# Fitting a minibinder to a bacterial repressor

This site on the bacterial glycine cleavage system transcriptional repressor poses a problem of mixed chemistry. Greasy side chains lie among charged groups and exposed backbone, and a binder must cover the former without stripping water from polar atoms it cannot pair with.

The target sequence: MATESLIVISALGSDRPGIVHALSRTVLEYGGNILDSRMTLLGGEFAVLMLVAGEEDALARLEQDRATLEGKLDLALTLKRTRSGDTGQQALPYEVEVVAMDHPGIVHEIAEFFSGRGINIADLTTGTYAAPHTGTAMFRLHLALSIPTEHSVARLREAFLDFCEGRNLDATMTPKR

The starting binder, 74 residues long: SERERRRRLVVEAYGTFESFFYEFKRKLEKLDPGASPEIFLIDVKHDSEKDEFTFTIYYLLNGERREEILRIKL

Here is the predicted structure of the unmutated complex.
């Protein structure tokens, strides 16, 4: 079977139409196969992560041309060789939502709760908004968790909800659909 | 060639999504003028068995998490 290598491409630039199309075209022109990608907007910047498979010589050319491509695309590019994320461990996907009045340290406290129990946070997203009736600055946090099957989800959920209640955090923890 | 045709189809899929995304952004901005849409993640997956791309836009509307999905079969 043909052996293909994996690379992650990180791209960052000012938000504008054409970034995704140009970046995807460039990857494919070099002979890369895009397996997954993720994108986000933060401030005035657009960020893209792409997981790309390709023959070794194709990926090497892409790496060699990184600086030229940065100028051509007007993007900051980072390329990192990688491997499949499949570890063979069984884990259950869960989602956590937290809403609270905004205060420093919420993200750290919640991340520490899960990391201290060996639970991987697969994705973490935060935001702020004004409460509809009061205008109070509110904080929201979404986590995607991979809970190893050796954990009791029921006990973990109970401990997490108790942790949140003691800090006046409104939280839910539910299976990912 | 088939490889070249496939490359074009994938690029077209990402271009189609980009047009879809900016149109969706404009729609959200009309609902809440002057505010940027609270799009916080775009996830793109390719299903090799179906040869289909799924583009998922995750966003917030009035504090509620929502999704908008575009599927493109190659």
């Amino acid at each position: 079977m043909a052996t293909e290598s994996l690379i992650v491409i990180s791209a960052l630039g000012s938000d504008r139409p054409g970034i995704v199309h140009a970046l995807s075209r460039t990857v494919l022109e070099y002979g890369g196969n895009i397996l997954d990608s993720r994108m986000t907007l933060l401030g005035g910047e657009f960020a893209v992560l792409m997981l790309v498979a390709g023959e070794e010589d194709a990926l090497a050319r892409l790496e060699q041309d990184r600086a030229t491509l940065e100028g051509k695309l007007d993007l900051a590019l980072t390329l990192k060789r990688t491997r499949s994320g499949d570890t063979g461990q069984q884990a259950l996907p869960y989602e956590v939502e937290v809403v609270a009045m905004d205060h420093p340290g919420i993200v750290h406290e919640i991340a520490e709760f899960f990391s201290g129990r060996g639970i991987n946070i697969a994705d973490l997203t935060t935001g702020t908004y004004a409460a509809p009736h009061t205008g109070t600055a509110m904080f929201r946090l979404h986590l995607a968790l991979s809970i190893p099957t050796e954990h009791s989800v029921a006990r973990l959920r109970e401990a997490f909800l108790d942790f949140c209640e003691g800090r006046n955090l409104d939280a839910t923890m539910t299976p990912k659909r | 060639s088939e490889r070249e045709r496939r490359r074009r189809l994938v690029v077209e899929a990402y271009g189609t999504f980009e047009s879809f995304f900016y149109e969706f952004k404009r729609k959200l901005e009309k609902l809440d003028p002057g505010a940027s849409p609270e799009i916080f993640l775009i996830d793109v997956k390719h299903d090799s068995e179906k040869d289909e791309f799924t583009f998922t836009i995750y966003y917030l509307l009035n504090g509620e998490r929502r999704e908008e999905i575009l599927r493109i079969k190659l």

The binder meets the site mainly through its first helix and first strand. Each variant alters the working design, the best binder so far, and is compared with it. All structures and outcomes are computed, not measured, with each effect drawn from a comparison of predicted interfaces.

## 1. Phe17→Leu

Is Phe17→Leu a neutral change for binding?

Prediction: No, it is detrimental. The binder's helix residue Phe17 only grazes target Met39, while leucine settles against it. That closer contact does not explain the loss, and phenylalanine stays.

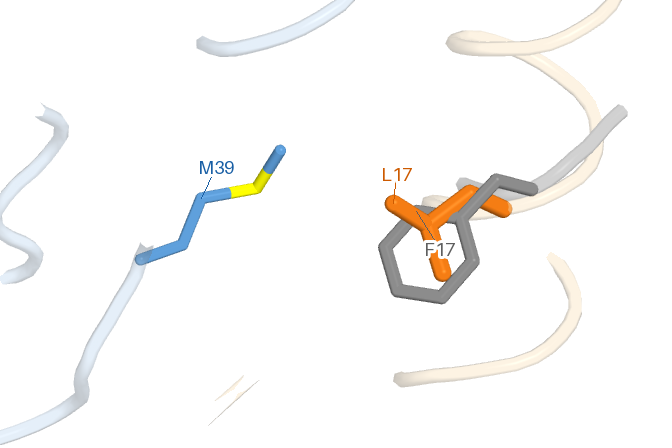
Phe17→Leu beside target Met39, with the old side chain gray, the new one orange and the target's residues blue. Each close-up shows one of several predicted models, with close polar atoms joined by dashes; the text goes by what most predictions agree on, which may be fewer bonds.

## 2. Tyr22→Trp

Where does Tyr22→Trp land relative to the working design?

Prediction: On par. Binder Tyr22 lies against the target loop at Arg16 and Pro17, hydrogen bonding to Asp15 and the Arg16 backbone. Tryptophan loses those bonds but covers all three residues, perhaps compensating with its broader ring. Tyrosine stays.

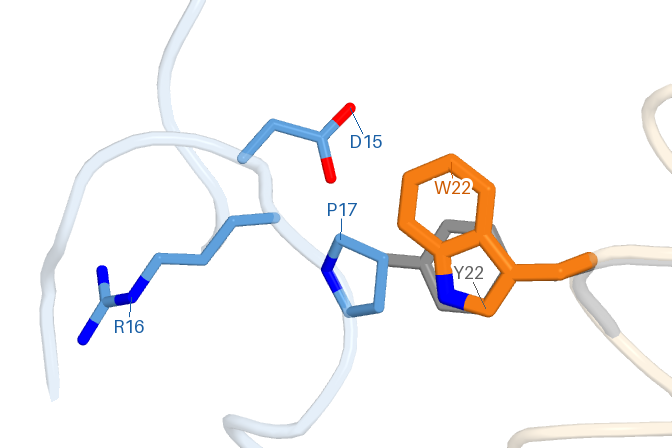
Tyr22→Trp with target Asp15, Arg16 and Pro17.

## 3. Phe21→Leu + Asp43→Gly

With Phe21→Leu + Asp43→Gly, does the binder hold the target as well as before?

Prediction: No, it holds less well. Leucine on the binder's helix hardly reaches target Phe46, which Phe21 rests against. Glycine on the strand gives up the salt bridge to target Arg38. Either loss could be responsible, and neither change is kept.

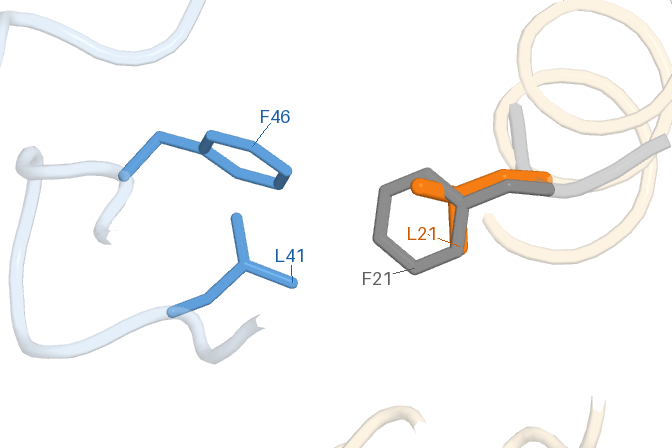
Phe21→Leu near target Leu41 and Phe46.

## 4. Glu18→Asp

Is Glu18→Asp neutral as far as binding goes?

Prediction: No, it is beneficial. Both acids hydrogen bond to the target backbone from Gly18 to His21, where a helix begins and its free NH groups suit a negative charge. The shorter aspartate also nestles against target His21, and binder Phe17 and Ile39 now meet target Met39 and Leu41. A shorter reach may seat the binder more snugly. Asp18 joins the working design.

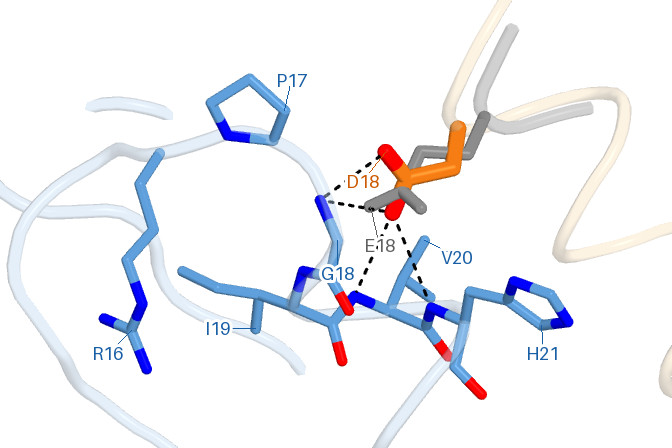
Glu18→Asp with the target stretch from Arg16 to His21.

## 5. Glu38→Gln + Phe40→Gln

Where does Glu38→Gln + Phe40→Gln stand against the working design?

Prediction: Above it. On the binder's strand, Glu38 only brushes target Thr128, whereas Gln38 hydrogen bonds to its backbone. Gln40 keeps the backbone bond to target Thr40 and adds hydrogen bonds to Thr125 and the Thr126 backbone. Amides, which both donate and accept hydrogen bonds, seem suited to this threonine-rich surface. The credit cannot be divided, and both changes carry forward.

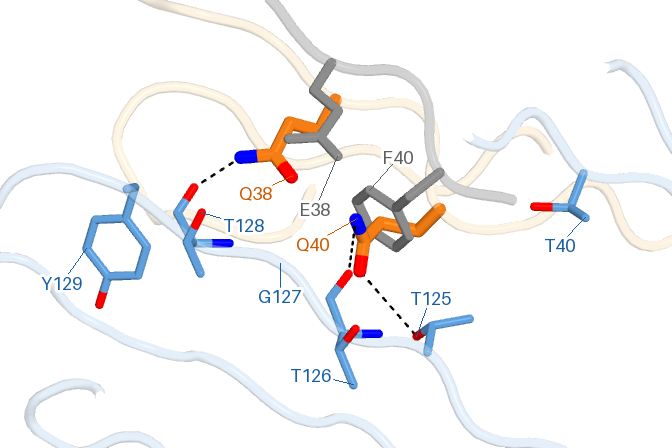
Glu38→Gln + Phe40→Gln with target Thr40 and the stretch from Thr125 to Tyr129.

## 6. Phe21→Ile + Gly63→Asn

Does the Phe21→Ile + Gly63→Asn variant grip the target as well as the working design?

Prediction: No, less well. Isoleucine loses touch with target Phe46. In a binder loop, Asn63 retains glycine's backbone bond to target Arg140 and adds contact with Tyr129. As in variant 3, the missing ring at 21 is a suspect, but again it is not tested alone. Both changes are dropped.

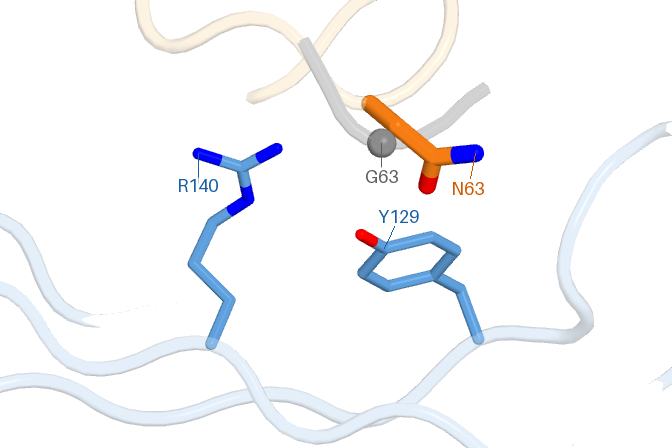
Gly63→Asn with target Tyr129 and Arg140.

## 7. Lys25→Arg

Is binding indifferent to Lys25→Arg?

Prediction: Yes, the change is neutral. Either side chain reaches from the binder's helix to form a salt bridge with target Asp15, so the shared positive charge appears sufficient. Lysine stays.

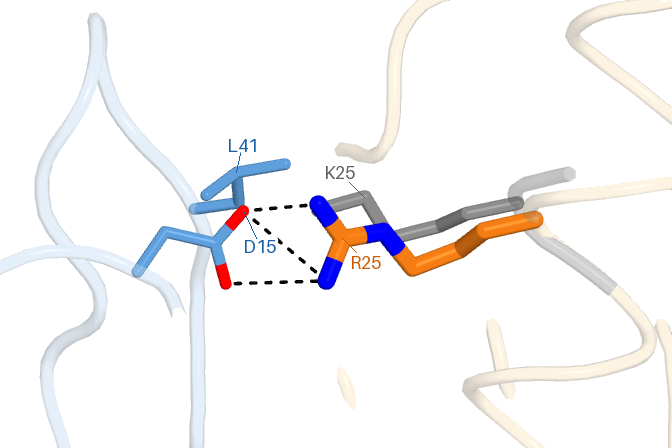
Lys25→Arg near target Asp15 and Leu41.

## 8. Val10→Ile

Where does Val10→Ile fall relative to the working design?

Prediction: Level with it. Binder Val10 has no lasting target contact, while the longer isoleucine reaches target Ile34. The extra hydrophobic contact brings no evident gain, so valine stays.

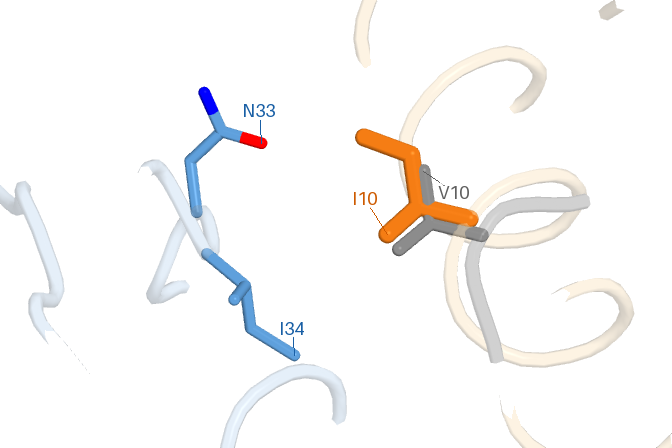
Val10→Ile beside target Asn33 and Ile34.

## 9. Ile39→Tyr

Does the Ile39→Tyr variant hold on as well as before?

Prediction: Yes, just as well. Both residues lean from the binder's strand onto target Leu41, suggesting room for either a branched chain or a ring. Binder Gln40 loses its hydrogen bond to target Thr125 without an overall penalty. Isoleucine stays.

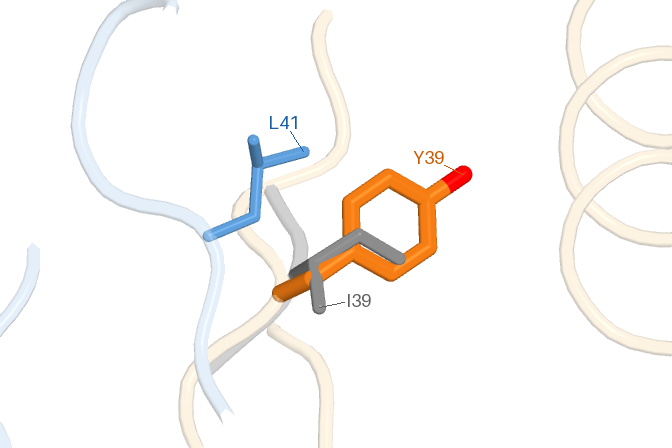
Ile39→Tyr against target Leu41.

## 10. Val11→Ala

Is Val11→Ala a neutral change for binding?

Prediction: Yes, it is neutral. Binder Val11 touches Ser24, Arg25 and Leu28 on the target helix. Alanine gives up Arg25 but gains a backbone hydrogen bond to Ser24, which may offset the lost bulk. Valine stays.

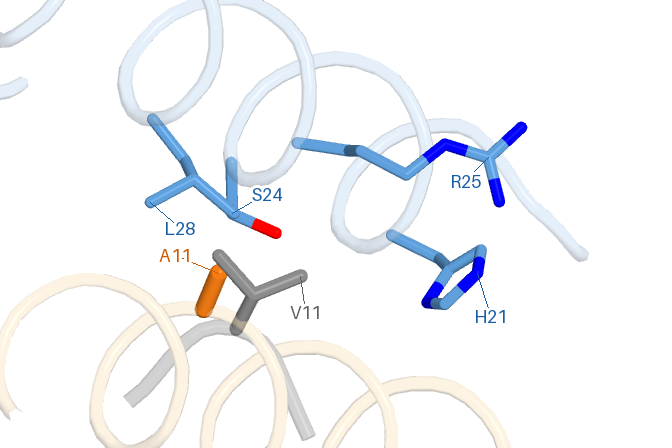
Val11→Ala facing target His21, Ser24, Arg25 and Leu28.

## 11. Ser36→Asp + Ser48→Pro

Where does Ser36→Asp + Ser48→Pro land against the working design?

Prediction: About even. Both serines sit in binder loops without consistent target contact. Asp36 just skims target Thr128 and Tyr129, and Pro48 stays clear, which probably explains the indifference. Neither is adopted.

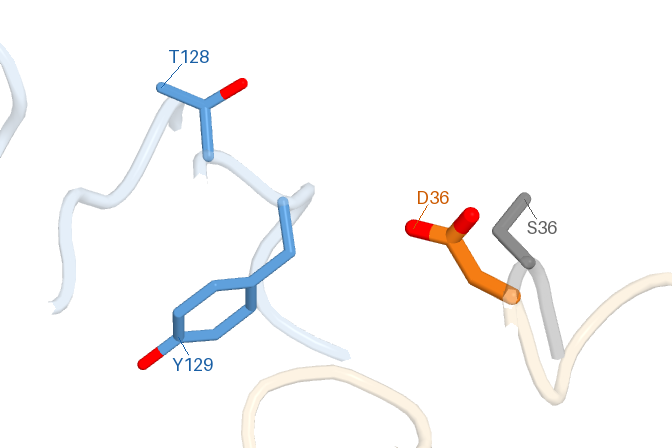
Ser36→Asp near target Thr128 and Tyr129.

## 12. Arg7→Lys

After Arg7→Lys, does the binder hold on as well as before?

Prediction: Yes, equally well. Early in the binder's helix, lysine reproduces arginine's contact with target Leu28 and its hydrogen bond to the Gly31 backbone. With so little altered, arginine stays.

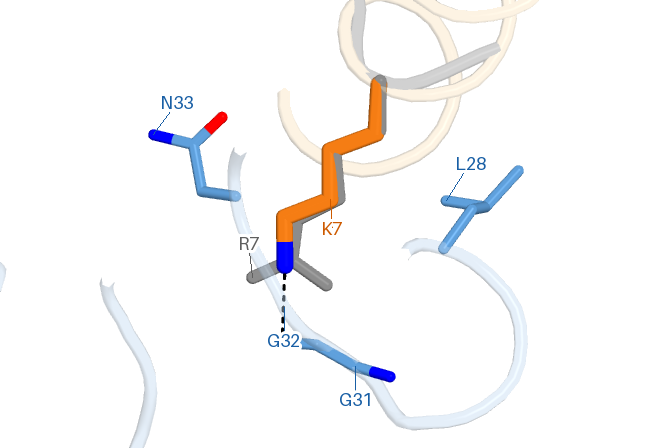
Arg7→Lys with target Leu28, Gly31, Gly32 and Asn33.

## 13. Ile42→Trp

Does Ile42→Trp leave binding unchanged?

Prediction: No, it is detrimental. Binder Ile42 pairs its backbone with target Met39, and its side chain fits against Met39 and Phe46. Tryptophan keeps all this and adds target Thr40 and Leu41. But binder Tyr14, Phe17 and Phe21 lose contact with target Met50, Met39 and Phe46, respectively. The big ring seems to crowd out its neighbors, and isoleucine stays.

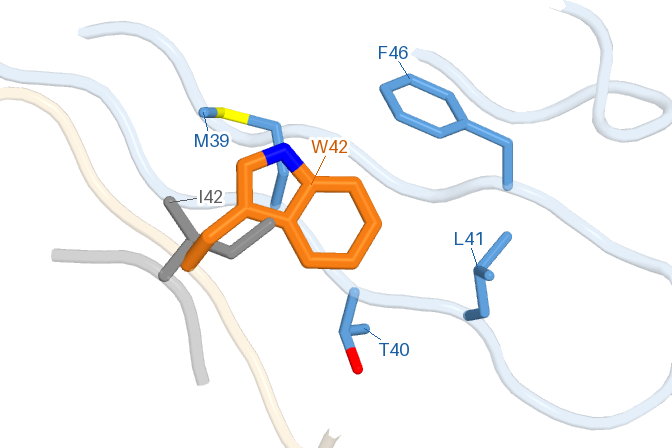
Ile42→Trp among target Met39, Thr40, Leu41 and Phe46.

## 14. Tyr14→Asp + Gly15→Tyr

Where does Tyr14→Asp + Gly15→Tyr stand relative to the working design?

Prediction: Far below it. Binder Tyr14 lies among target Val20, Ser24, Ile34 and Met50 and hydrogen bonds to Ser37, while Gly15 passes close to target His21. The variant cannot be placed reliably, so its contacts are unknown. A charge in a greasy pocket or bulk beside the target helix could each be costly. Both changes are dropped.

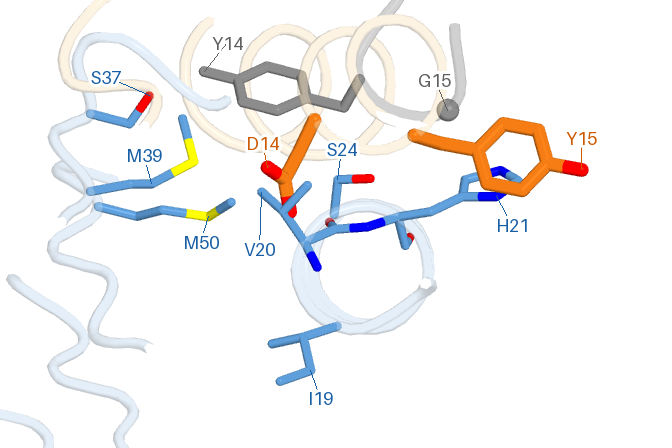
Tyr14→Asp + Gly15→Tyr laid onto the earlier design's pose, near target Val20, His21, Ser24, Ser37 and Met50.

## 15. Gly15→Asn + Ile42→Tyr

Does the Gly15→Asn + Ile42→Tyr variant keep its hold on the target?

Prediction: No, it holds far less well. Binder Asn15 presses against target His21, and Tyr42 keeps Met39 but loses Phe46. The neighboring aromatic residues shed the same contacts as in variant 13, again suggesting crowding at 42, though Asn15 may add to the damage. Neither change is kept.

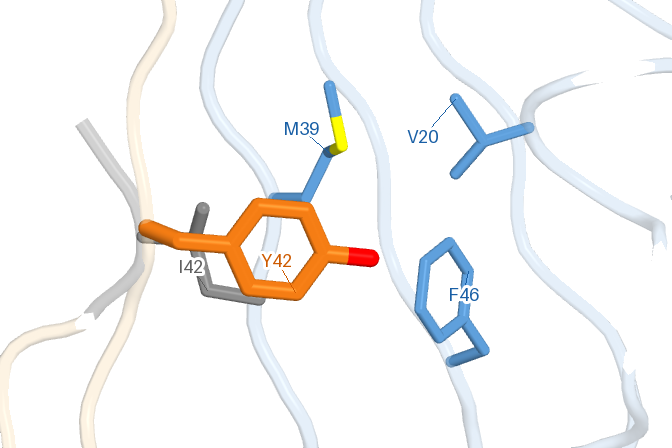
Ile42→Tyr with target Val20, Met39 and Phe46.

## 16. Arg7→Ser + Val10→Ala

Is Arg7→Ser + Val10→Ala neutral for binding?

Prediction: Yes, neutral. Binder Ser7 still touches target Leu28 and hydrogen bonds to the backbone of Gly32 in place of Gly31. Ala10, like valine, makes no lasting contact. This end of the helix looks forgiving, and the working design stands.

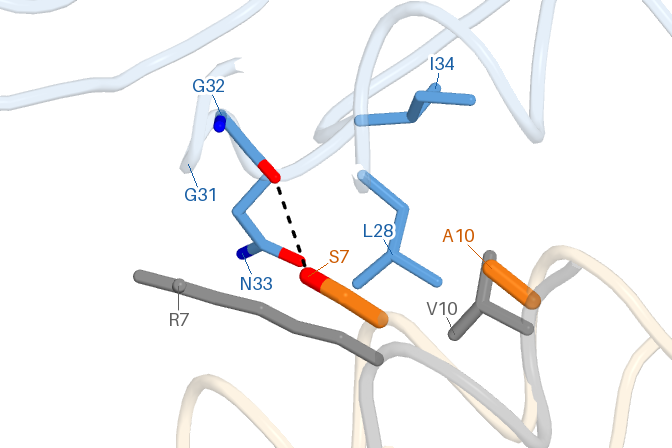
Arg7→Ser + Val10→Ala near target Leu28 and the stretch from Gly31 to Ile34.

## 17. Tyr14→His + Asp43→Glu

Where does Tyr14→His + Asp43→Glu land relative to the working design?

Prediction: Below it. Binder His14 touches target Val20 and Ser24 but falls short of Ile34, Ser37 and Met50. Glu43 loses the salt bridge to target Arg38 and sits near the like-charged Asp123. An underfilled pocket and charge repulsion are both plausible causes. Both changes are dropped.

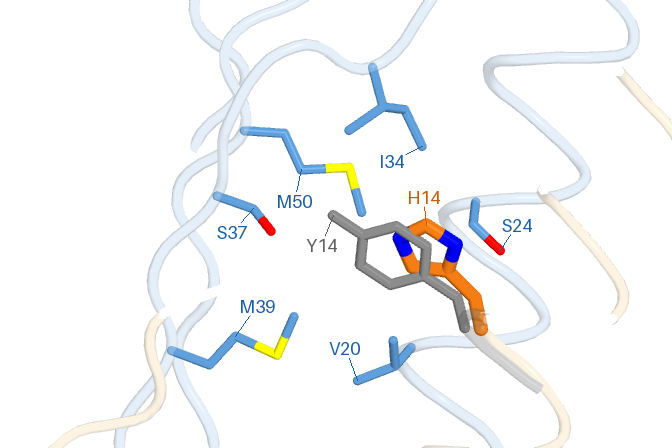
Tyr14→His among target Val20, Ser24, Ile34, Ser37, Met39 and Met50.

## 18. Tyr22→Glu + Gln38→Tyr

With Tyr22→Glu + Gln38→Tyr, does the binder hold on as well as before?

Prediction: No, far less well. The binder adopts a different pose in which neither new residue keeps in contact with the target. Gone are Tyr22's hold on the target's Asp15 loop and Gln38's bond to Thr128. An acid near Asp15 could be repelled, but the two effects cannot be separated. Neither change is kept.

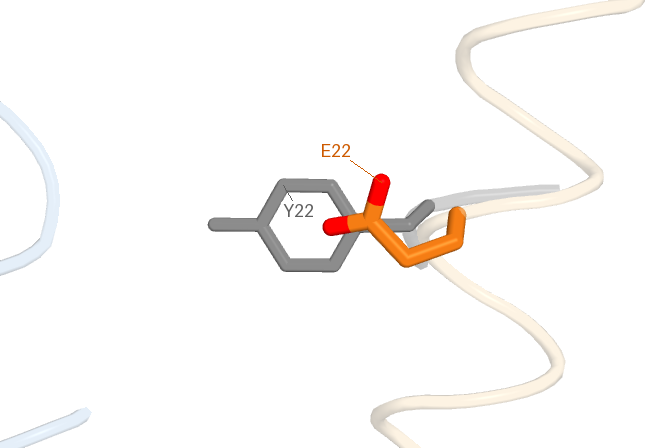
Tyr22→Glu with the old binder laid onto the new pose, where no target residue is close enough to be drawn.

## What this target wants

The best design carries Glu18→Asp + Glu38→Gln + Phe40→Gln. It ranks far above the start in predicted binding, with a confidently modelled interface.

Its sequence: SERERRRRLVVEAYGTFDSFFYEFKRKLEKLDPGASPQIQLIDVKHDSEKDEFTFTIYYLLNGERREEILRIKL

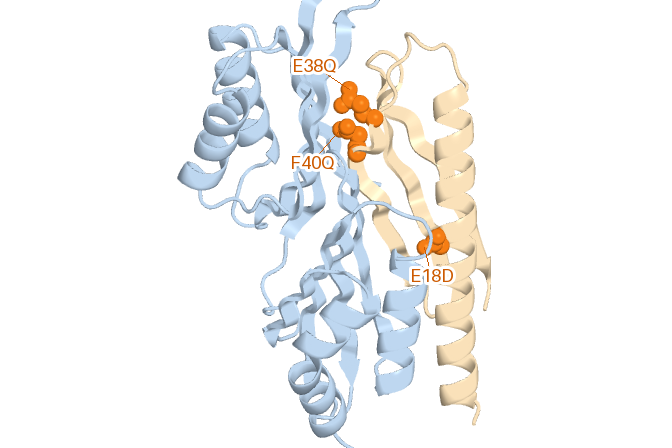
The whole final complex, with the target pale blue, the binder pale orange and side chains that differ from the start as orange spheres.

The predictions favor a hydrophobic center in which binder Tyr14, Phe17, Phe21 and a compact Ile42 cover target Val20, Met39, Phe46 and Met50. Beside it, binder residues 40, 42 and 44 make backbone hydrogen bonds along the target strand from Ser37 to Thr40.

Around that center, they favor well-placed polar groups: a short acid at binder position 18 for the start of the target helix, and glutamines at 38 and 40 for its threonine-rich strand. An aromatic ring at 22 and a positive charge at 25 suit the target's Asp15 loop, while Asp43 pairs with target Arg38. Binder positions 7, 10, 11, 36, 39 and 48 tolerate the substitutions tried.

The clearest things to avoid are a large ring at 42 and leucine at 17. The predictions also lean against replacing Tyr14, Phe21 or Asp43, enlarging Gly15 or putting an acid at 22, although that evidence comes only from paired changes.